Reading mutations in a minibinder for a YokE-like PH domain

The target, a YokE-like PH domain-containing protein from Bacillaceae: MNEKLVKVCQKLFEEYVSKSSSPLEKKDDFDGRKELLKNITIKEGEVIKCVAPIHTGNWGVTRNGLLVATNLRIFVLFKKGVGGADVHTFYYNKIVSIDYKKTLLTSDLTISTNGDKELTLACFSSDTLANLLRNLMEEATTEKDTLQSTGLNNVVEQLEKLHNLKQSGAISEEEYSILKQKLIKS

The starting design, a 66-residue minibinder: NKYGELVEQAFREYAAMKRFFRAAIREAIREGKPEEARNYLDNLKALRQEFLTVLNQIVEAWRASQ

Structure prediction before any mutation:
């Protein structure tokens, strides 16, 4: 089992439950869930942002699980029988909505995707978790937009430098025209 | 009335959650994991306190509506 992955997830899990207002969630156990992590692989450059205790969405017959959210996607992991696991992966751009429902003692979260697929899970702080996940969805969209804008800014910055070289006489009008065309044609 | 329905709902949810933690304790014992079993026993204690808090809130809301 990847010891670095387990150590990062343990820290984030403990941070999540320490902030919980639910006495039940504070009793949730990472050690009983950590073997689920053998079922996921984190890509190079992918950053784990949140790790939370969850259960399957039927309190009468439930299995313990972990939710692991990164900057790219959400892993939903449930224990299954003898040493097995159910693994669900949701990329942020495929998620239509993240909703929660709290009753008197129960608390559920639903992830809805483009193919009319839904996954409902139980967690004691479903409102807190839903808000965290929605924020991660927004961050993923904003990060993508920023990368596109940064690329455009590089071209604009280079065009400005090229123009200044022409105005100072460091390059000719013909050289400027050729280099400008190369910058714009990509 | 709506307060009687809320009390009935609280008992149903409490019973379902108790059943979950009791099953989790049995499985932890069967697997030879006493620390997990103890954690689920602590969950049962916390659940009882949360249930009593919810019942008190329902009664207080009923009294305020009189």
């Amino acid at each position: 089992m990847n010891e670095k992955l387990v150590k990062v997830c343990q820290k984030l899990f403990e941070e999540y439950v320490s902030k919980s207002s639910s006495p039940l969630e504070k009793k949730d156990d990472f050690d009983g869930r950590k073997e689920l992590l053998k079922n996921i692989t984190i890509k190079e450059g992918e950053v784990i942002k949140c790790v939370a205790p969850i259960h399957t969405g039927n309190w009468g017959v439930t299995r313990n699980g972990l939710l692991v959210a990164t900057n790219l996607r959400i892993f939903v992991l449930f224990k299954k029988g003898v040493g097995g696991a159910d693994v669900h992966t949701f990329y942020y751009n495929k998620i239509v909505s993240i909703d929660y429902k709290k009753t008197l003692l129960t608390s559920d979260l639903t992830i809805s995707t483009n193919g009319d697929k839904e996954l409902t899970l139980a967690c004691f702080s479903s409102d807190t978790l839903a808000n965290l996940l929605r924020n991660l969805m927004e961050e993923a969209t904003t990060e993508k937009d920023t990368l596109q804008s940064t690329g455009l800014n590089n071209v604009v910055e280079q065009l400005e430098k090229l123009h200044n070289l022409k105005q100072s006489g460091a390059i000719s009008e013909e050289e400027y025209s050729i280099l400008k065309q190369k910058l714009i044609k990509s | 009335n709506k307060y009687g329905e809320l009390v009935e709902q609280a008992f149903r949810e409490y019973a379902a959650m108790k059943r979950f933690f009791r099953a989790a304790i049995r499985e932890a014992i069967r697997e030879g994991k006493p620390e997990e079993a103890r954690n689920y026993l602590d969950n049962l204690k916390a659940l009882r306190q949360e249930f009593l808090t919810v019942l008190n809130q329902i009664v207080e809301a009923w009294r305020a509506s009189q």

The site includes the target's loop residues P23, L24, K26 and T103 to T106, a helical stretch carrying acidic D28, D29 and D31, and a surface formed by H55, G57, T62, N64 and F124. Two binder helices lie against it. All structures here are computed, and each verdict comes from a predicted interface score, not a measured affinity.

Every variant is made from the working design, the best one so far, and compared with it. Mutations are always in the binder, and target residues are marked as such.

How does Q9K/F21W/E50L compare with the starting design?

Prediction: It is inferior by the score, and the starting design is kept. Before mutation, Q9 rests against target L104, F21 against target L24 and F124, and E50 only grazes the site. The variant cannot be placed reliably, so its contacts are unknown. Tryptophan may be too bulky for the space F21 fills, but the three mutations cannot be judged separately.

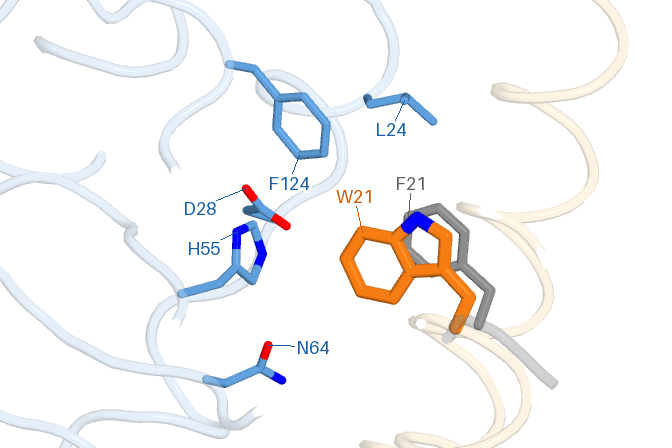
F21W near target L24, H55, N64 and F124, with the old side chain gray, the new one orange and target residues blue. Here and below, any dashes link polar atoms that lie close in one sampled model; only those that persist from model to model count as bonds in the text.

What does F20Y/E36R do?

Prediction: The pair is helpful and becomes the working design. Y20 keeps the phenylalanine's contacts with target H55 and T62, loses that with target W59, and adds a hydrogen bond to target N64. Tyrosine plausibly suits a surface that offers both packing and polar partners. R36 lies against target G32 as E36 did, and trades a like-charge neighbor, target D29, for another, target K79. Binder N39 and N43 also gain hydrogen bonds to target K26. Either mutation could account for the gain.

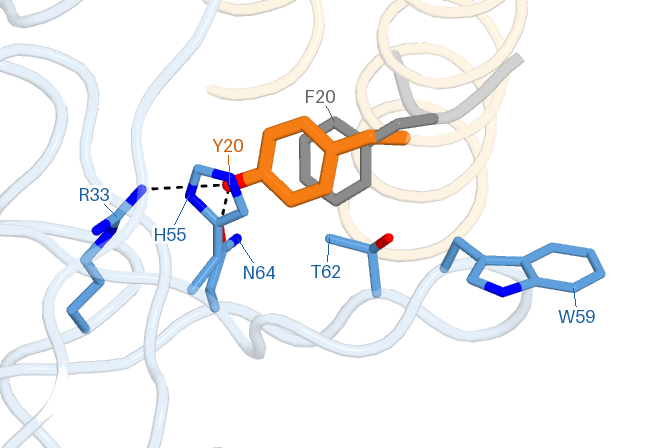
F20Y beside target R33, H55, W59, T62 and N64.

What happens with A10Y/R36L/L47E?

Prediction: This variant is far inferior by the score and is dropped, with no dependable model of the complex. A10 had only brushed target L104 and L105, R36 lay against target G32, and L47 against target L24. Putting a charge beside that leucine could be costly, as could fitting a large ring where alanine sat.

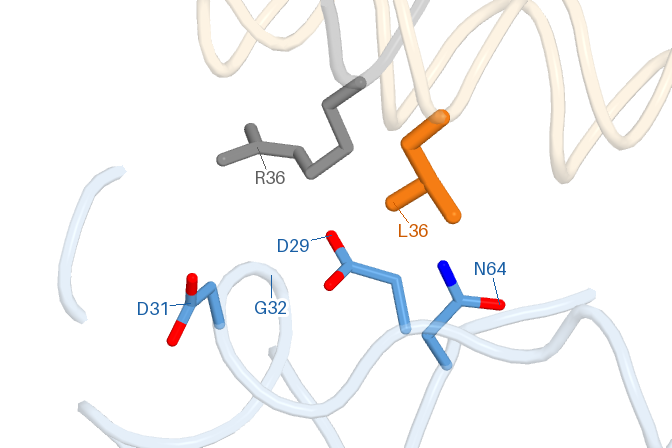
R36L with target D29, D31, G32 and N64.

And L6A on its own?

Prediction: The mutation is harmful, so L6 stays. Leucine reaches target L104 in the first helix, whereas alanine hardly does. The distant hydrogen bond from binder Y40 to target N64 also disappears. Since only one residue changes, a fair inference is that position 6 needs enough nonpolar length to cover the target leucine.

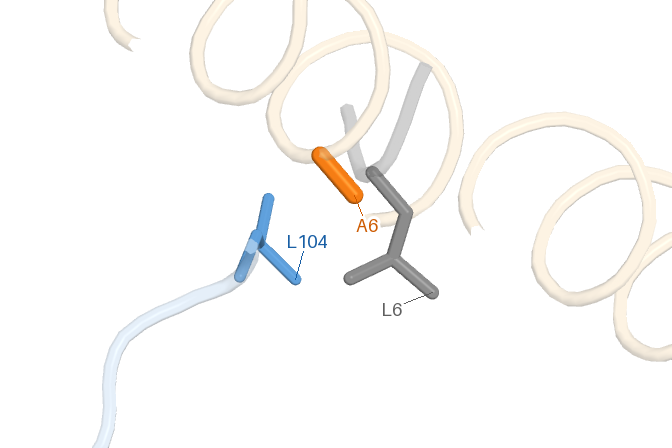
L6A next to target L104.

How does N43E/V54L fare?

Prediction: It is inferior by the score and is not kept. N43 had a hydrogen bond to target K26; E43 instead lies against target K27 and near the like charge of target D28. L54 touches target L104 and L105, just as valine did. The binder shifts, and F21 loses target F124 while N39 loses its backbone hydrogen bond to target K26. Repulsion at 43 is a plausible cause, though the larger residue at 54 could also move the binder.

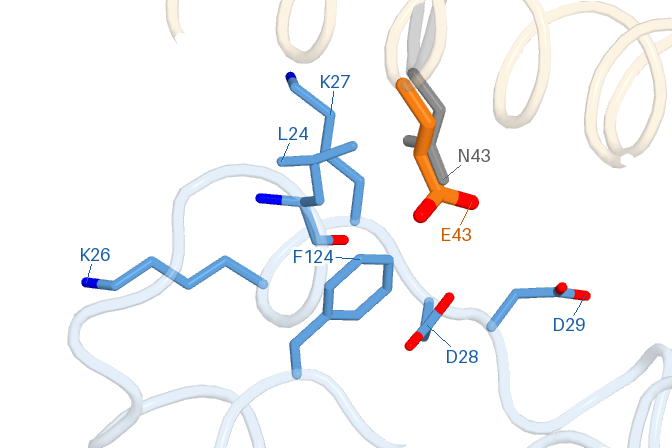
N43E among target L24, K26, K27, D28, D29 and F124.

What is the effect of R36E/N39F/E50Q?

Prediction: The combination is very harmful and is discarded. It yields no trustworthy binding geometry. N39 had hydrogen-bonded to target K26 and D29, which a phenylalanine side chain cannot do, and E50 had touched target P23. R36E returns a negative charge to the target's acidic stretch, but the starting design also had E36, so that alone is an unlikely explanation.

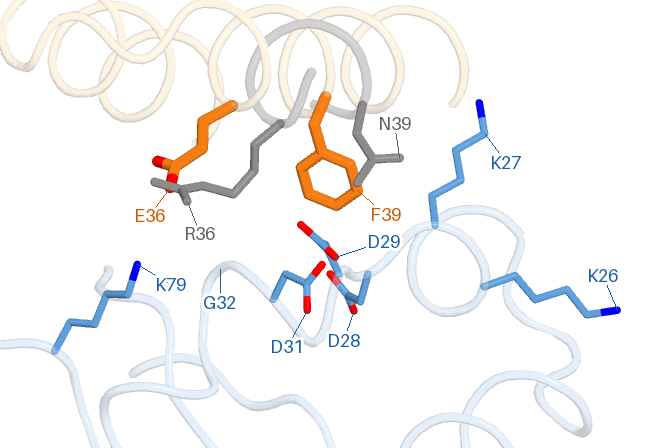
N39F and R36E with target K26, K27, D28, D29, D31, G32 and K79.

Where does N39D/Y40F land?

Prediction: By the score it is inferior, and the working design stands. N39 gives up its hydrogen bonds to target K26 and D29, and Y40 its bond to target N64. Neither replacement holds a stable contact, and the binder moves. Both mutations look conservative, yet each removes a hydrogen-bond donor, and aspartate brings a negative charge toward the acidic target D28 and D29.

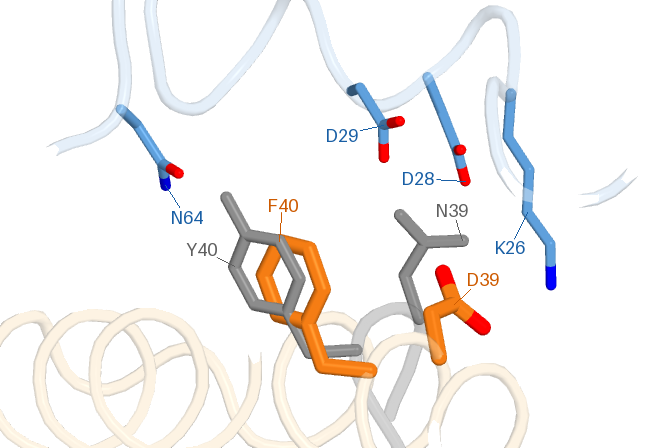
N39D and Y40F near target K26, D28, D29 and N64.

What comes of A16F/N39F/E50L?

Prediction: These mutations are harmful together and are left behind. A16 had no lasting contact, N39 bonded to target K26 and D29, and E50 touched target P23. All three become larger or more hydrophobic, but the model finds no convincing placement, so contacts cannot show which is responsible.

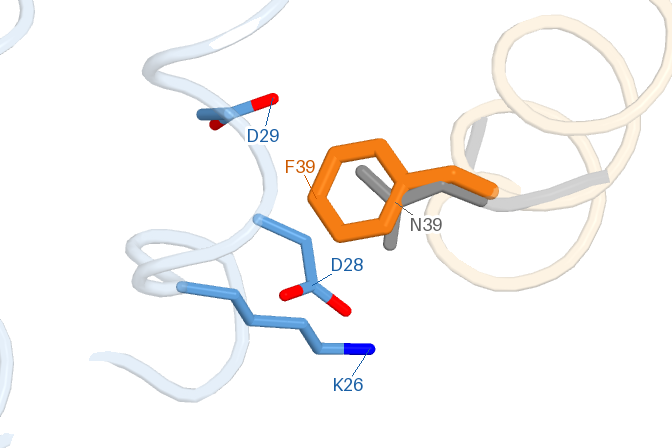
N39F with target K26, D28 and D29.

How does Y14A/M17K/N39L compare?

Prediction: It is far inferior by the score and is set aside. Its position on the target is too uncertain to read. Y14 had only skimmed target L105, M17 lay against target F124, and N39 made its polar contacts. A charged lysine facing the F124 ring is one suspect; removing Y14 might also loosen the binder's own fold.

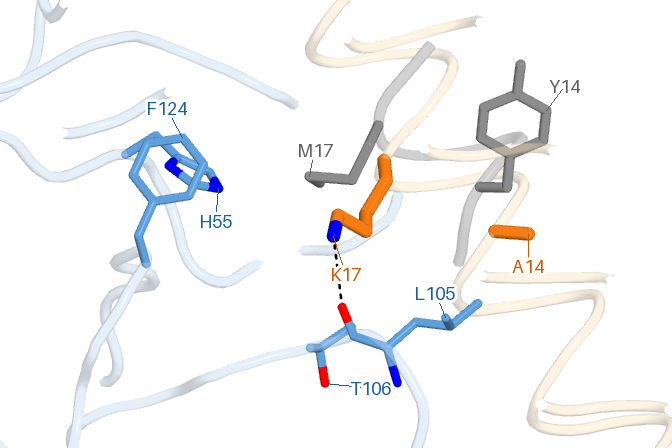
M17K and Y14A near target H55, L105, T106 and F124.

What about L6A/E31F/R36A?

Prediction: The variant is inferior by the score, so nothing carries forward. A6 again falls nearly out of reach of target L104. F31 forfeits the salt bridge that E31 made with target K79, and A36 no longer meets target G32. Binder F21 also loses target F124. L6A was already harmful alone, so the cost of the other two is unclear.

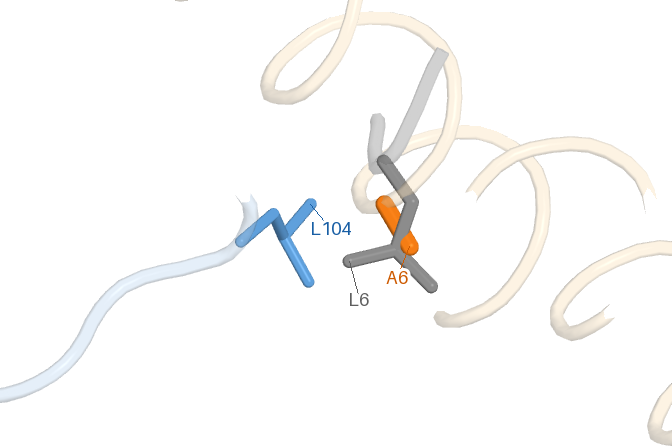
L6A facing target L104.

What does N39K do by itself?

Prediction: It is harmless but brings no clear gain, and N39 is retained. Lysine replaces the hydrogen bonds to target K26 and D29 with packing and a salt bridge to target D29. Elsewhere, binder M17, D42 and A46 gain contacts, while F21 loses target F124 and N43 its bond to target K26. The exchanges appear to balance, which suggests that asparagine is not essential here.

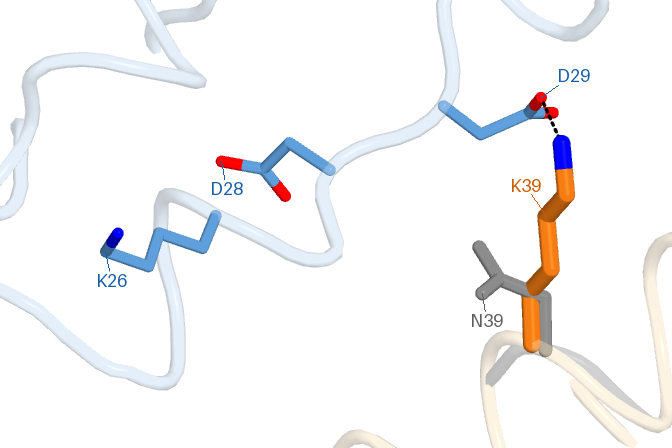
N39K beside target K26, D28 and D29.

How does the score respond to L6I/E31V/L47N?

Prediction: The set is harmful and is not adopted. I6 preserves the contact with target L104, but V31 loses the salt bridge to target K79, and N47 scarcely reaches target L24. Binder R36 gains a salt bridge to target D29, while N39 and N43 lose hydrogen bonds to target K26 and F21 loses target F124. The losses at 31 and 47 seem likelier causes than the isoleucine.

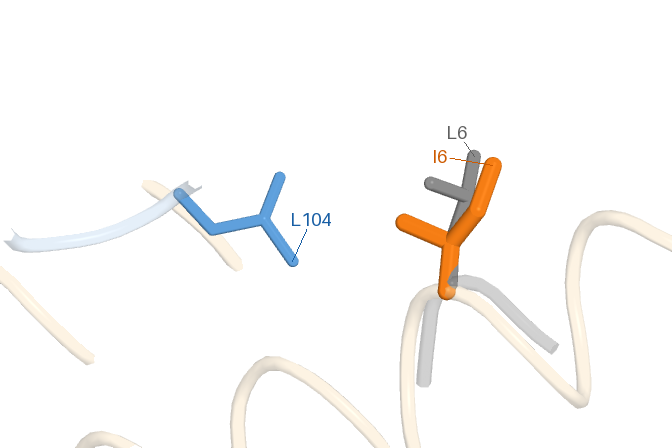
L6I alongside target L104.

What follows from R36F/A46L/L47F?

Prediction: The variant is inferior by a wide margin and is dropped. R36 had met target G32, L47 had met target L24, and A46 lay just at the edge of target P23 and L24. No credible complex emerges. Enlarging neighbors 46 and 47 together may crowd that loop, though the ring at 36 could equally be at fault.

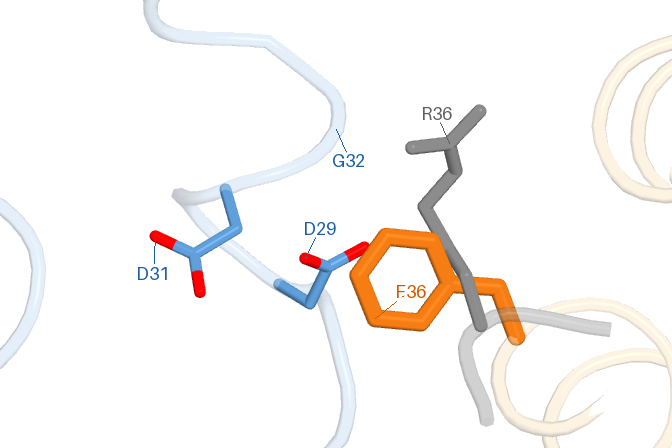
R36F near target D29, D31 and G32.

What does A16Y change?

Prediction: It is superior by the score and joins the working design. Alanine made no lasting contact, whereas tyrosine reaches target G57 and T106 and hydrogen-bonds to the backbone of target T56. Binder Y20 also gains target F124, and N39 bonds to target D28. The gain belongs to this one mutation, probably because the ring fills unused space and its hydroxyl finds a partner. A16F lacked that hydroxyl, but came with other mutations and is not a clean comparison.

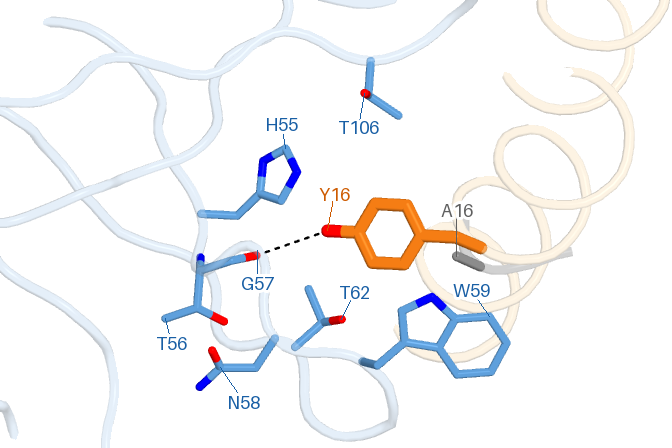
A16Y with target H55, T56, G57, N58, W59, T62 and T106.

How does N39L/D42E/A46I turn out?

Prediction: The combination is helpful, and all three are carried forward. L39 exchanges hydrogen bonds for packing against target K26 and D28. I46 sits against target P23 and L24, which alanine hardly reached, while E42, like D42, only grazes target K26. Binder Y16 and Y40 gain hydrogen bonds to target H55 and D29 respectively, and N43 loses its bond to target K26. Added nonpolar contact plausibly outweighs the lost bonds. N39L also appeared in a far inferior variant, so its effect cannot be read apart from its companions.

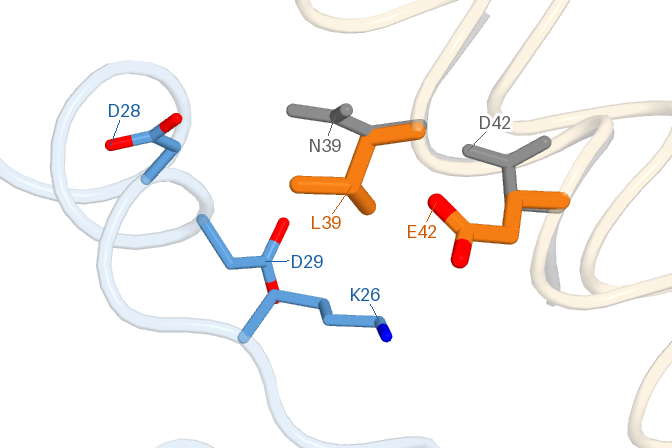
N39L and D42E by target K26, D28 and D29.

What is the outcome of M17L/A24Q/E50R?

Prediction: It is superior by the score and becomes the working design. L17 keeps target F124 and contacts target L105 in place of T106. Q24 forms a hydrogen bond to target N64, which alanine could not offer. R50, like E50, remains on the fringe of target P23, L24 and L105. Binder V54 gains target L105, while E13 loses target T106 and Y20 loses target F124. The new bond and the leucine's nonpolar fit are reasonable explanations, but neither is tested alone.

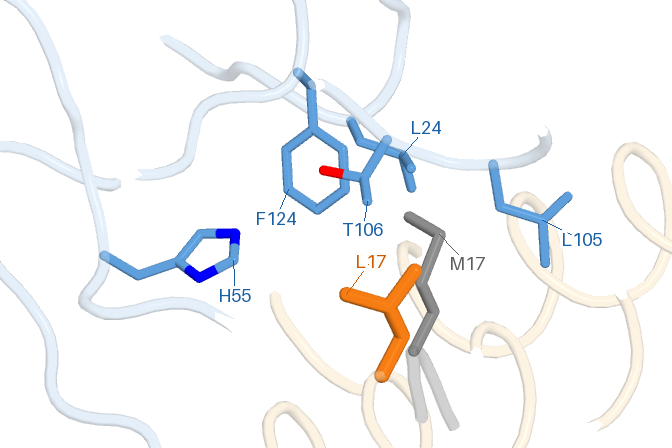
M17L among target L24, H55, L105, T106 and F124.

This last variant is the best overall. It carries A16Y/M17L/F20Y/A24Q/E36R/N39L/D42E/A46I/E50R, is far superior to the start by the score, and has a confidently predicted interface.

The final sequence: NKYGELVEQAFREYAYLKRYFRAQIREAIREGKPERARLYLENLKILRQRFLTVLNQIVEAWRASQ

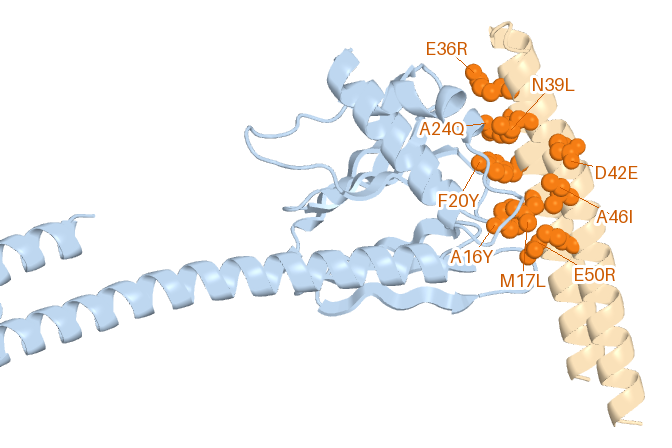
The final complex, with the target pale blue, the binder pale orange and side chains that differ from the start as orange spheres.

What, then, does this target want from a binder?

The predictions favor nonpolar cover for its loop leucines. Binder L6, L17, F51 and V54 meet target L104 or L105, helped by Q9, while E13 hydrogen-bonds to that loop's backbone and to target T103. Binder L17 and F21 lie against target F124, and F21 and I46 against target L24.

Around target H55, G57 and N64, the predictions favor rings with polar tips at 16 and 20, with a glutamine at 24. Y16 has the firmest support, having been tested alone. Along the target's charged stretch, the final model has salt bridges from binder R36 to target D31 and from binder E27 to target K79, and hydrogen bonds from Y40 to target D29 and from N43 to the backbone of target L24. Position 39 accommodates asparagine, lysine or, in the right company, leucine.

The clearest thing to avoid is shortening L6 to alanine. On weaker evidence from combined mutations, the predictions also disfavor acidic residues at 39 and 43, lysine at 17, removing the Y40 hydroxyl, and replacing F21, E31, R36 or L47 with the residues tried here.